# Side-chain swaps in a minibinder against a RelE/ParE family toxin

A proline sits in a surface loop of the target, a bacterial type II toxin-antitoxin system RelE/ParE family toxin, with leucine and phenylalanine side chains of a 72-residue minibinder gathered around it. The structures and binding effects described here, however reasonable they look, are computed and have not been measured.

Target sequence: MEVLILKVQFFKSETGVEPVRKWLKDELSAEDRKTIGEDIKTLQEGFPIGMPLVRSLGDGLWELRSAISGKRITRILFCHDDDKLLLLHGFIKKRQATPKKEINIAAKRRQVASN

Starting binder: EDELFEVFRELIRLVRKIPDKSYRRIFYRRISKLAQKMDEKEAIEMLKKLIKKAKGMDSEQRVKYLEKFFSQ

Folding the sequences together gives this model.
Amino acid sequence: MEVLILKVQFFKSETGVEPVRKWLKDELSAEDRKTIGEDIKTLQEGFPIGMPLVRSLGDGLWELRSAISGKRITRILFCHDDDKLLLLHGFIKKRQATPKKEINIAAKRRQVASN
Amino acid sequence: EDELFEVFRELIRLVRKIPDKSYRRIFYRRISKLAQKMDEKEAIEMLKKLIKKAKGMDSEQRVKYLEKFFSQ
């Protein structure tokens, strides 16, 4: 049986910067990047999946959660369109609820990408 | 909350070792649906039981076990 695997894209700004890729490289260890990579592969194969790994934020935005070293949780905000998952914004969790600031960053990036 | 997430991830790691992509996808989705339909405490206990049984199995045994579990 043929299995549909979603493609992952990093949001790219008008100047060519990919904020999520840069955040992964600059803010996280190689071990933590590997963990997040495994979770992204799970998402690619299983989406749509839900809690506890993935949460819908409404309006077409979703949140991937990854447990990394030091008992920290990362969150990557993304959207789904056709056969693609577009990674919009990544950050380290400081509170249980995702702050509106982070959601606004992802929403703005999604709007830019759709232009 | 955090315990459900950690237990869920532990079971997902065992499923990730299954070579067949179709089985991995099916089980990821079924495990997620199971965790959503039960209250948090029941879900944690159920997922822990699945992990305990699946940990000692090879991939072929895991597929058969999980297929049987989810057919019930």

That proline is target P52, and L4, F5 and F8 reach it from binder helix 1. Farther along, binder R9, I12 and R16 face a target helix bearing E38, D39, T42 and E45. Binder helix 2 meets the end of that helix and the loop that follows. Each mutant below is compared with the parent, the best binder so far.

1. R24K changes a helix 2 arginine that forms a salt bridge with target E45. Predicted affinity increases, and this mutant becomes the parent. The lysine keeps the bridge, and binder R16 gains one to the same glutamate. The slimmer side chain may leave room for both positive charges to approach.

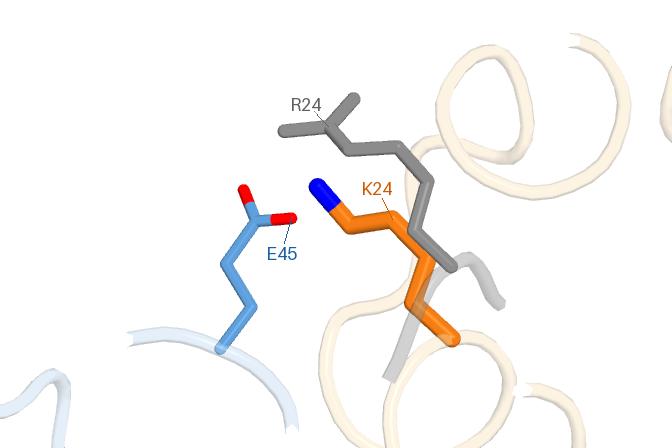
R24K beside target E45, with the old side chain in gray, the new one in orange and the target in blue. These views use one predicted model apiece and draw its polar contacts as dashes; the discussion ignores those that don't recur across predictions.

2. K21V replaces a helix 2 lysine resting against target I5. Predicted binding is about the same, so the parent stays. The valine finds no lasting contact, and binder R25 loses touch with target V3, suggesting that this edge of the site contributes little.

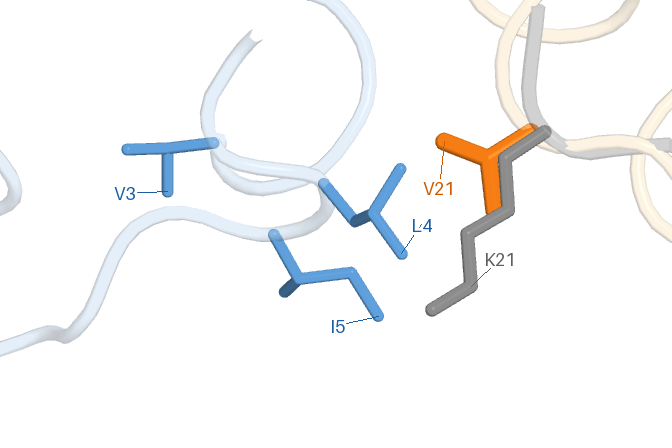
K21V with target V3, L4 and I5.

3. E1D shortens the binder's first residue, which lies against target I73. Predicted binding is stronger, and the swap is carried forward. The aspartate retains the negative charge but has no stable partner on the target, so the contacts do not explain the gain.

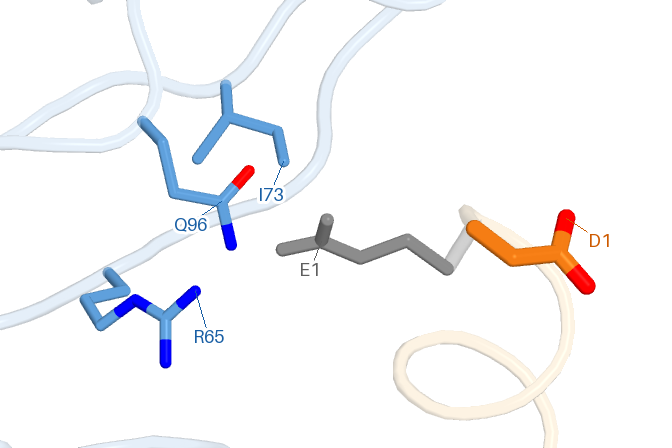
E1D with target R65, I73 and Q96.

4. R9W puts tryptophan in helix 1, where the arginine touches target E38, forms a salt bridge with D39 and hydrogen-bonds to the A67 backbone. Predicted affinity decreases sharply, and the mutant is dropped. The ring lies against target D39 and L53 but replaces neither polar bond. Nearby contacts rearrange, with binder L4 leaving target P52 and binder R13 losing its bridge to target E38. A bulky, neutral ring probably suits this acidic spot poorly.

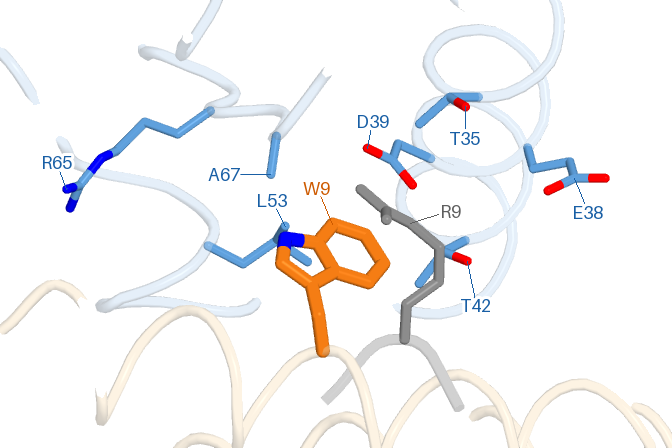
R9W among target residues including E38, D39, L53 and A67.

5. L4E swaps out the helix 1 leucine that covers part of target P52. Predicted binding is much weaker, so the leucine stays. The glutamate makes no persistent contact, and binder R29 and Q36 lose their packing against target P48 and M51, respectively. The proline's nonpolar ring likely offers a charged group nothing in return for leaving water.

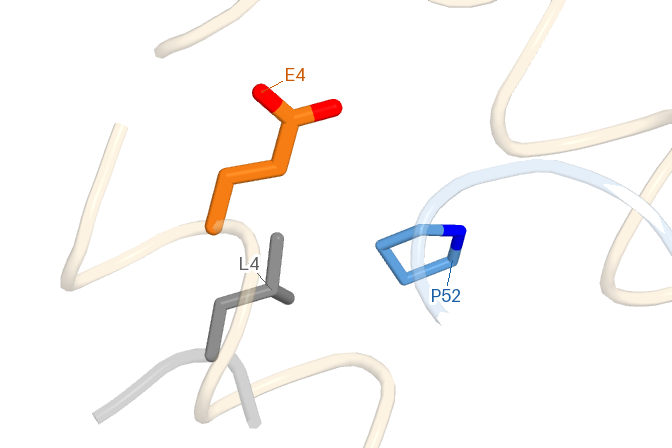
Binder swap L4E with target P52.

6. R29I removes a helix 2 arginine that hydrogen-bonds to the backbone of target G46, F47 and P48 and leans on the P48 ring. Predicted affinity holds steady, and the parent is retained. Isoleucine only grazes this stretch, but binder R25 now contacts target G46 and bonds to the F47 backbone, which may compensate.

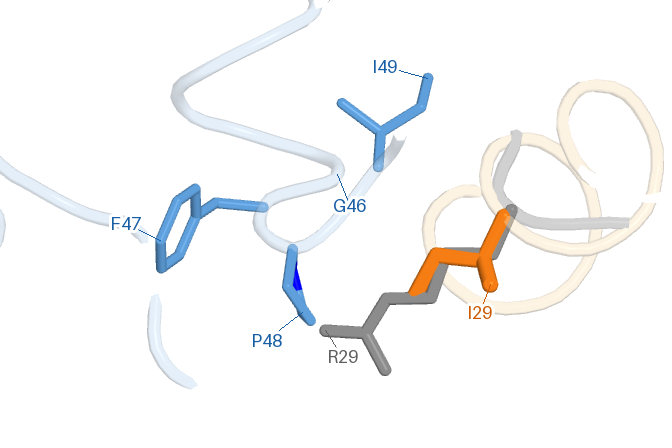
R29I with target G46, F47, P48 and I49.

7. D2V/I12A alters helix 1 in two places: the aspartate lightly brushes target A67 and K71, and the isoleucine sits against target T42. Predicted affinity increases greatly, making this the new parent. The valine nestles against target A67, K71 and I73, while the alanine hardly reaches T42. Binder F8, R9 and K24 add contacts with target L53, T35 and E45, respectively. Better nonpolar coverage of the target strands could help, as could reduced crowding between the helices, but neither swap is tested alone.

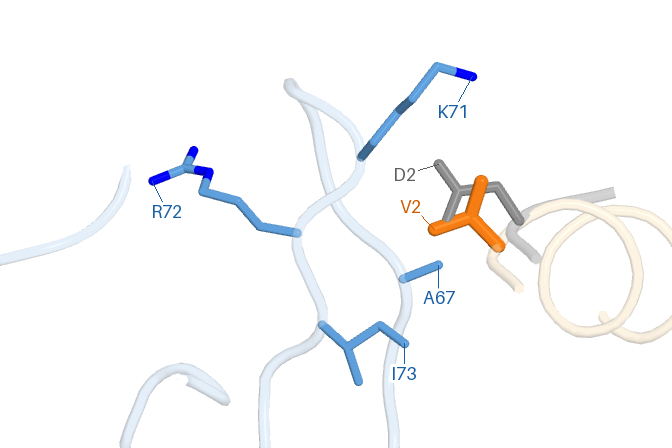
D2V with target A67, K71, R72 and I73.

8. E42D/K68G changes residues in binder helices 3 and 4, neither in regular contact with the target. Predicted binding is essentially unchanged, and the pair is not kept. The new residues also stay off the interface, which probably explains the lack of effect.

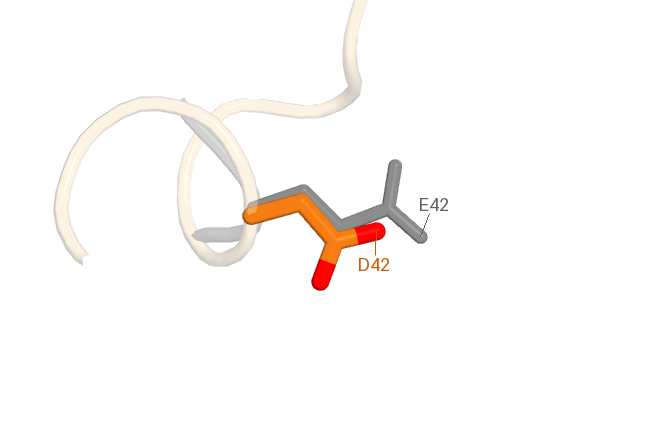
Binder swap E42D, with no target residue near enough to draw.

9. K21P/R29Q replaces a helix 2 lysine that now only skims target V3 and I5, along with the arginine bonded to the target backbone from G46 to P48. There is no clear shift in predicted affinity, and the parent stands. The proline has no lasting target contact. Glutamine preserves the bonds to target G46 and P48, and binder R25 settles against G46, perhaps enough to maintain the fit.

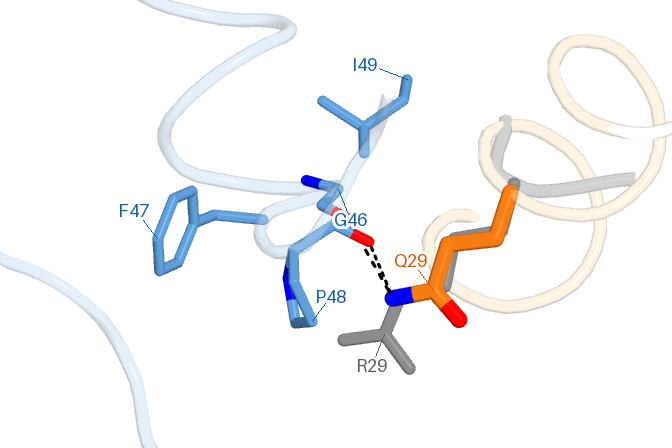
The R29Q swap of this pair, with target G46 through I49.

10. Q36R lengthens a helix 2 residue that touches target M51 and hydrogen-bonds to its backbone. Predicted binding is weaker, so the glutamine remains. Arginine keeps the touch but loses the bond, while binder Y28 parts from target G46 and binder R29 from target P48. Although arginine can donate hydrogen bonds, it may be too long to make this one.

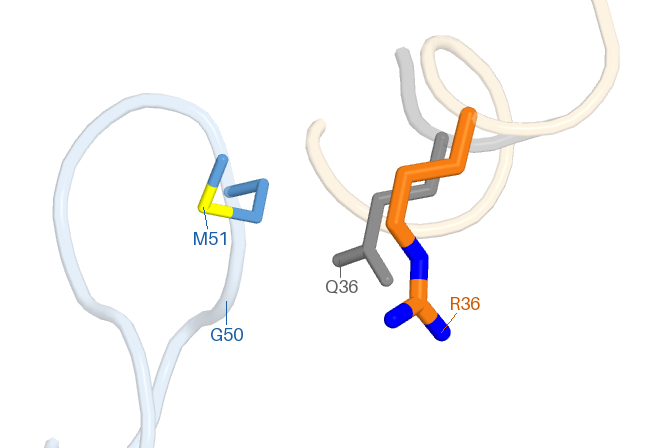
Q36R with target G50 and M51.

11. R29Q, now alone, replaces the arginine that bonds to the backbone of target G46, F47 and P48. Predicted affinity stays level, and the swap is not adopted. Again the bond to target F47 goes, the others survive, and binder R25 meets target G46. A positive charge at binder position 29 appears dispensable.

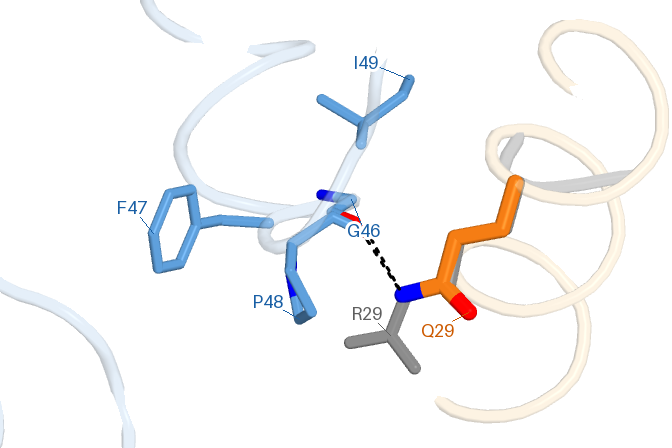
R29Q with target G46, F47, P48 and I49.

12. R25K exchanges a helix 2 arginine in glancing contact with target L4, E45 and G46. The mutant is comparable in predicted binding and is set aside. Lysine is just as loosely engaged, near target E45, G46 and F47, so there is probably little to gain or lose.

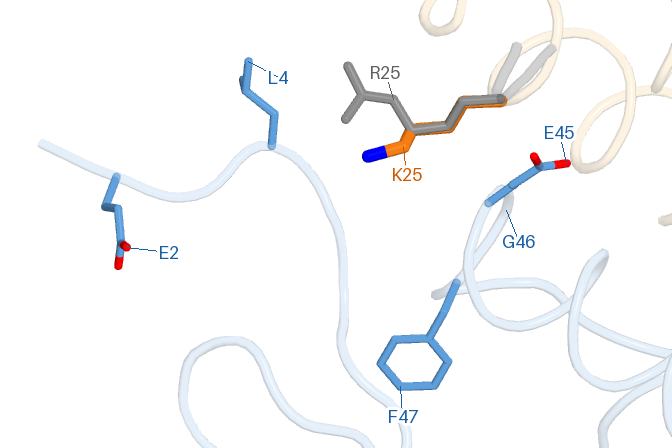
R25K with target E2, L4, E45, G46 and F47.

13. E45D shortens the binder's own E45, a helix 3 residue with no stable target contact. Predicted affinity is effectively the same, leaving the parent in place. Aspartate keeps the charge and also makes no contact, so the interface is presumably undisturbed.

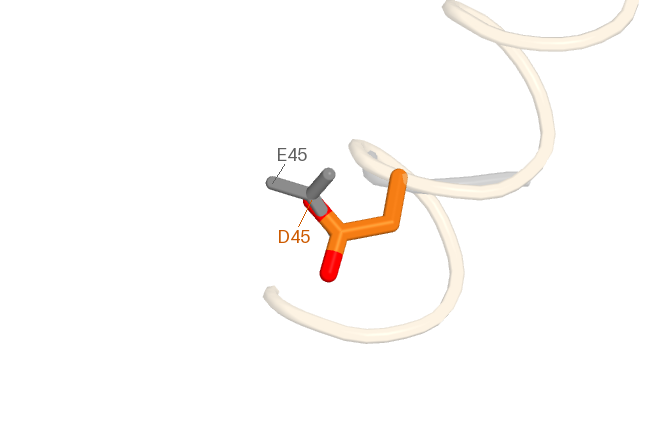
Binder swap E45D, with no target residue close enough to show.

14. R16Q replaces a helix 1 arginine that lies along target K41 and hydrogen-bonds to target T42 and the E38 backbone. A large decrease in predicted affinity follows, and the swap is discarded. Glutamine retains only the K41 contact, and binder Q36 loses its bond to target M51. The shorter, neutral amide probably cannot span the acceptors that arginine reaches.

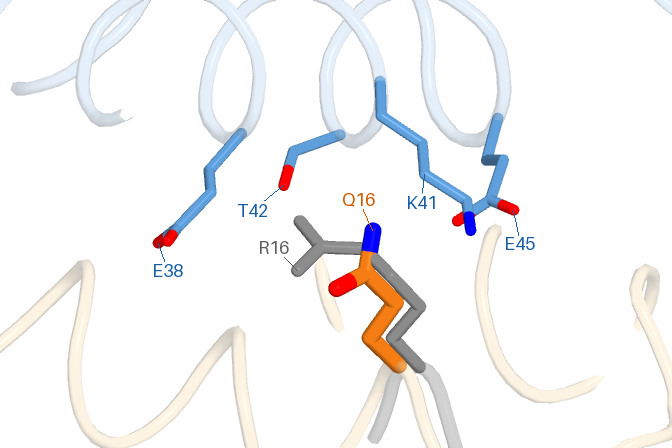
R16Q with target E38, K41, T42 and E45.

15. K24E reverses the charge of the helix 2 lysine paired with target E45. Predicted binding is far weaker, and the lysine is kept. The new glutamate still lies against target E45, so repulsion likely takes the place of the salt bridge. The bond from binder Q36 to target M51 also disappears.

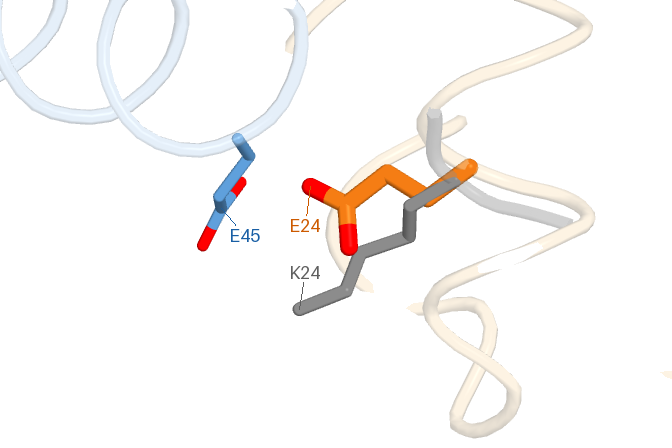
K24E with target E45.

16. L4I substitutes an isomer for the helix 1 leucine on target P52. Predicted affinity shows no real change, so the parent continues. Isoleucine still covers the proline. Set beside L4E, this suggests that nonpolar contact matters here more than the exact branching.

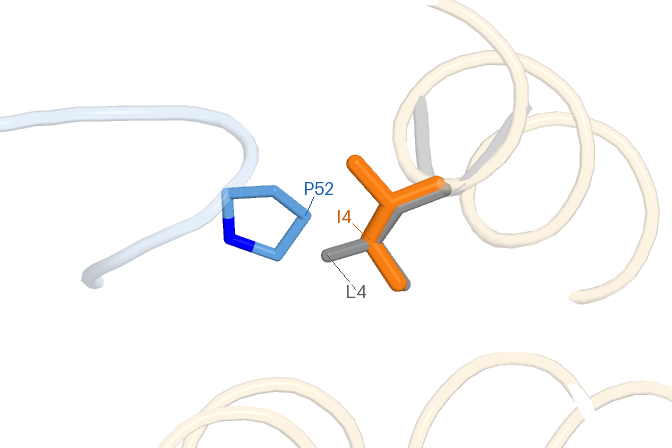
Binder swap L4I with target P52.

17. R29Q/K55E changes the arginine bonded to target G46, F47 and P48, together with a helix 3 lysine outside the interface. Predicted binding remains similar, and neither swap is carried forward. Glutamine bonds to target G46 and P48 as before, while binder E55 has no target partner. The charge reversal is probably tolerated because it lies off the binding surface.

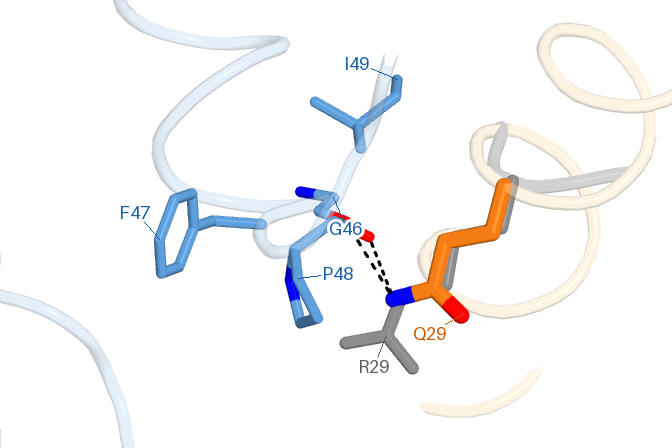
R29Q from this pair, with target G46 through I49.

18. S32H enlarges a helix 2 serine that touches target I49 and hydrogen-bonds to the backbone of G50 and M51. Predicted affinity decreases steeply, and the serine stays. Histidine presses against the same residues without making those bonds, and binder R29 loses its hold on target P48. A small hydroxyl seems to fit against this loop in a way the ring cannot.

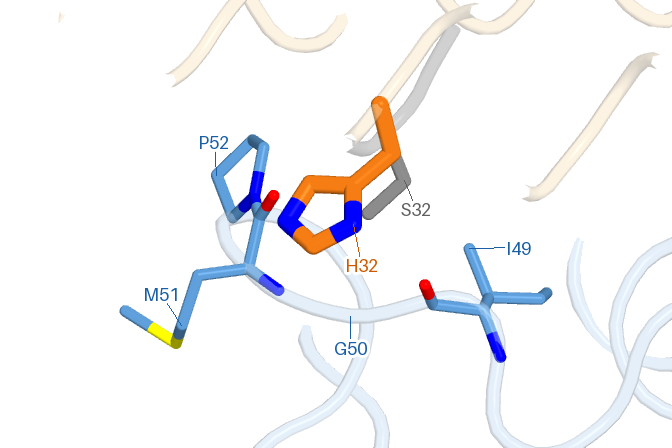
S32H with target I49, G50, M51 and P52.

19. R16Y puts tyrosine in place of the helix 1 arginine that engages target E38, K41 and T42. Predicted binding is much weaker, and the parent is retained. The tyrosine's placement is too uncertain for its contacts to explain the result. Together with R16Q, however, the outcome suggests that arginine's reach, charge or hydrogen bonding is hard to replace here.

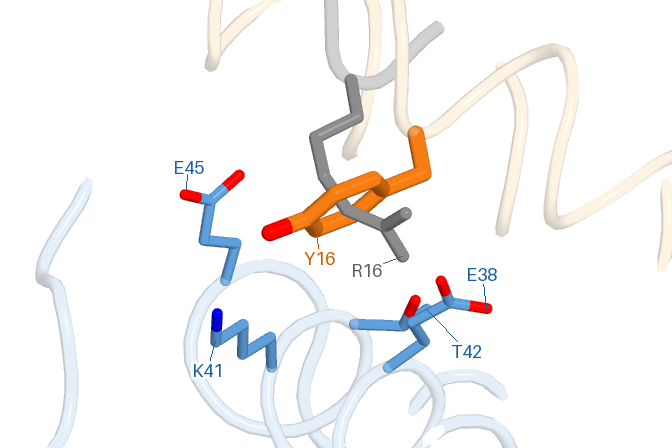
R16Y with target E38, K41, T42 and E45.

The best design overall carries E1D/D2V/I12A/R24K. Its predicted binding is far stronger than that of the starting binder, and its interface is modelled with confidence.

Final binder: DVELFEVFRELARLVRKIPDKSYKRIFYRRISKLAQKMDEKEAIEMLKKLIKKAKGMDSEQRVKYLEKFFSQ

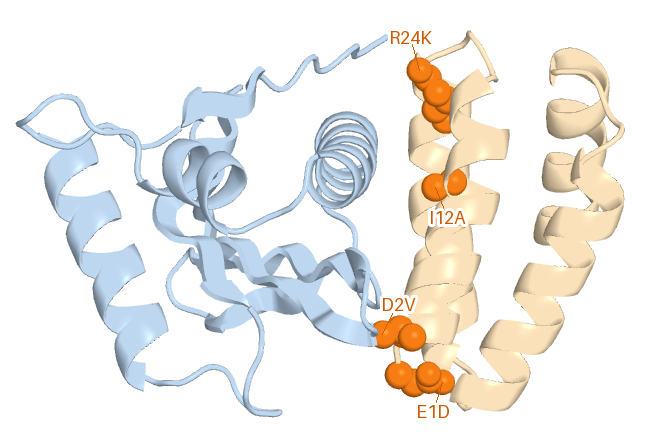
The final complex, with the target in pale blue, the binder in pale orange and the side chains that differ from the start as orange spheres.

Against this target, the predictions favor nonpolar side chains at the start of binder helix 1. Leucine or isoleucine at position 4 joins F5 and F8 around target P52, and binder V2 covers target A67, K71 and I73. The predicted benefit of that valine is seen only together with alanine at position 12. Binder F5, F8 and Y28 sit in the interface but are never swapped, so their importance is untested.

Along the target's acidic helix, the predictions favor positive charges and hydrogen-bond donors: binder R9 for target D39, binder R16 for target T42 and the E38 backbone, and lysine ahead of arginine at binder position 24 for target E45. Binder R13, also untested, bridges to target E38. The exposed backbone of target G50 and M51 appears best served by polar groups of matching length, serine at binder position 32 and glutamine at 36.

Binder positions 21, 25 and 29, and those tried in helices 3 and 4, accept swaps with little predicted effect. The predictions argue against acidic residues at binder positions 4 and 24, bulky rings at 9, 16 and 32, and polar swaps at 16 and 36 that keep a contact but give up its hydrogen bonds.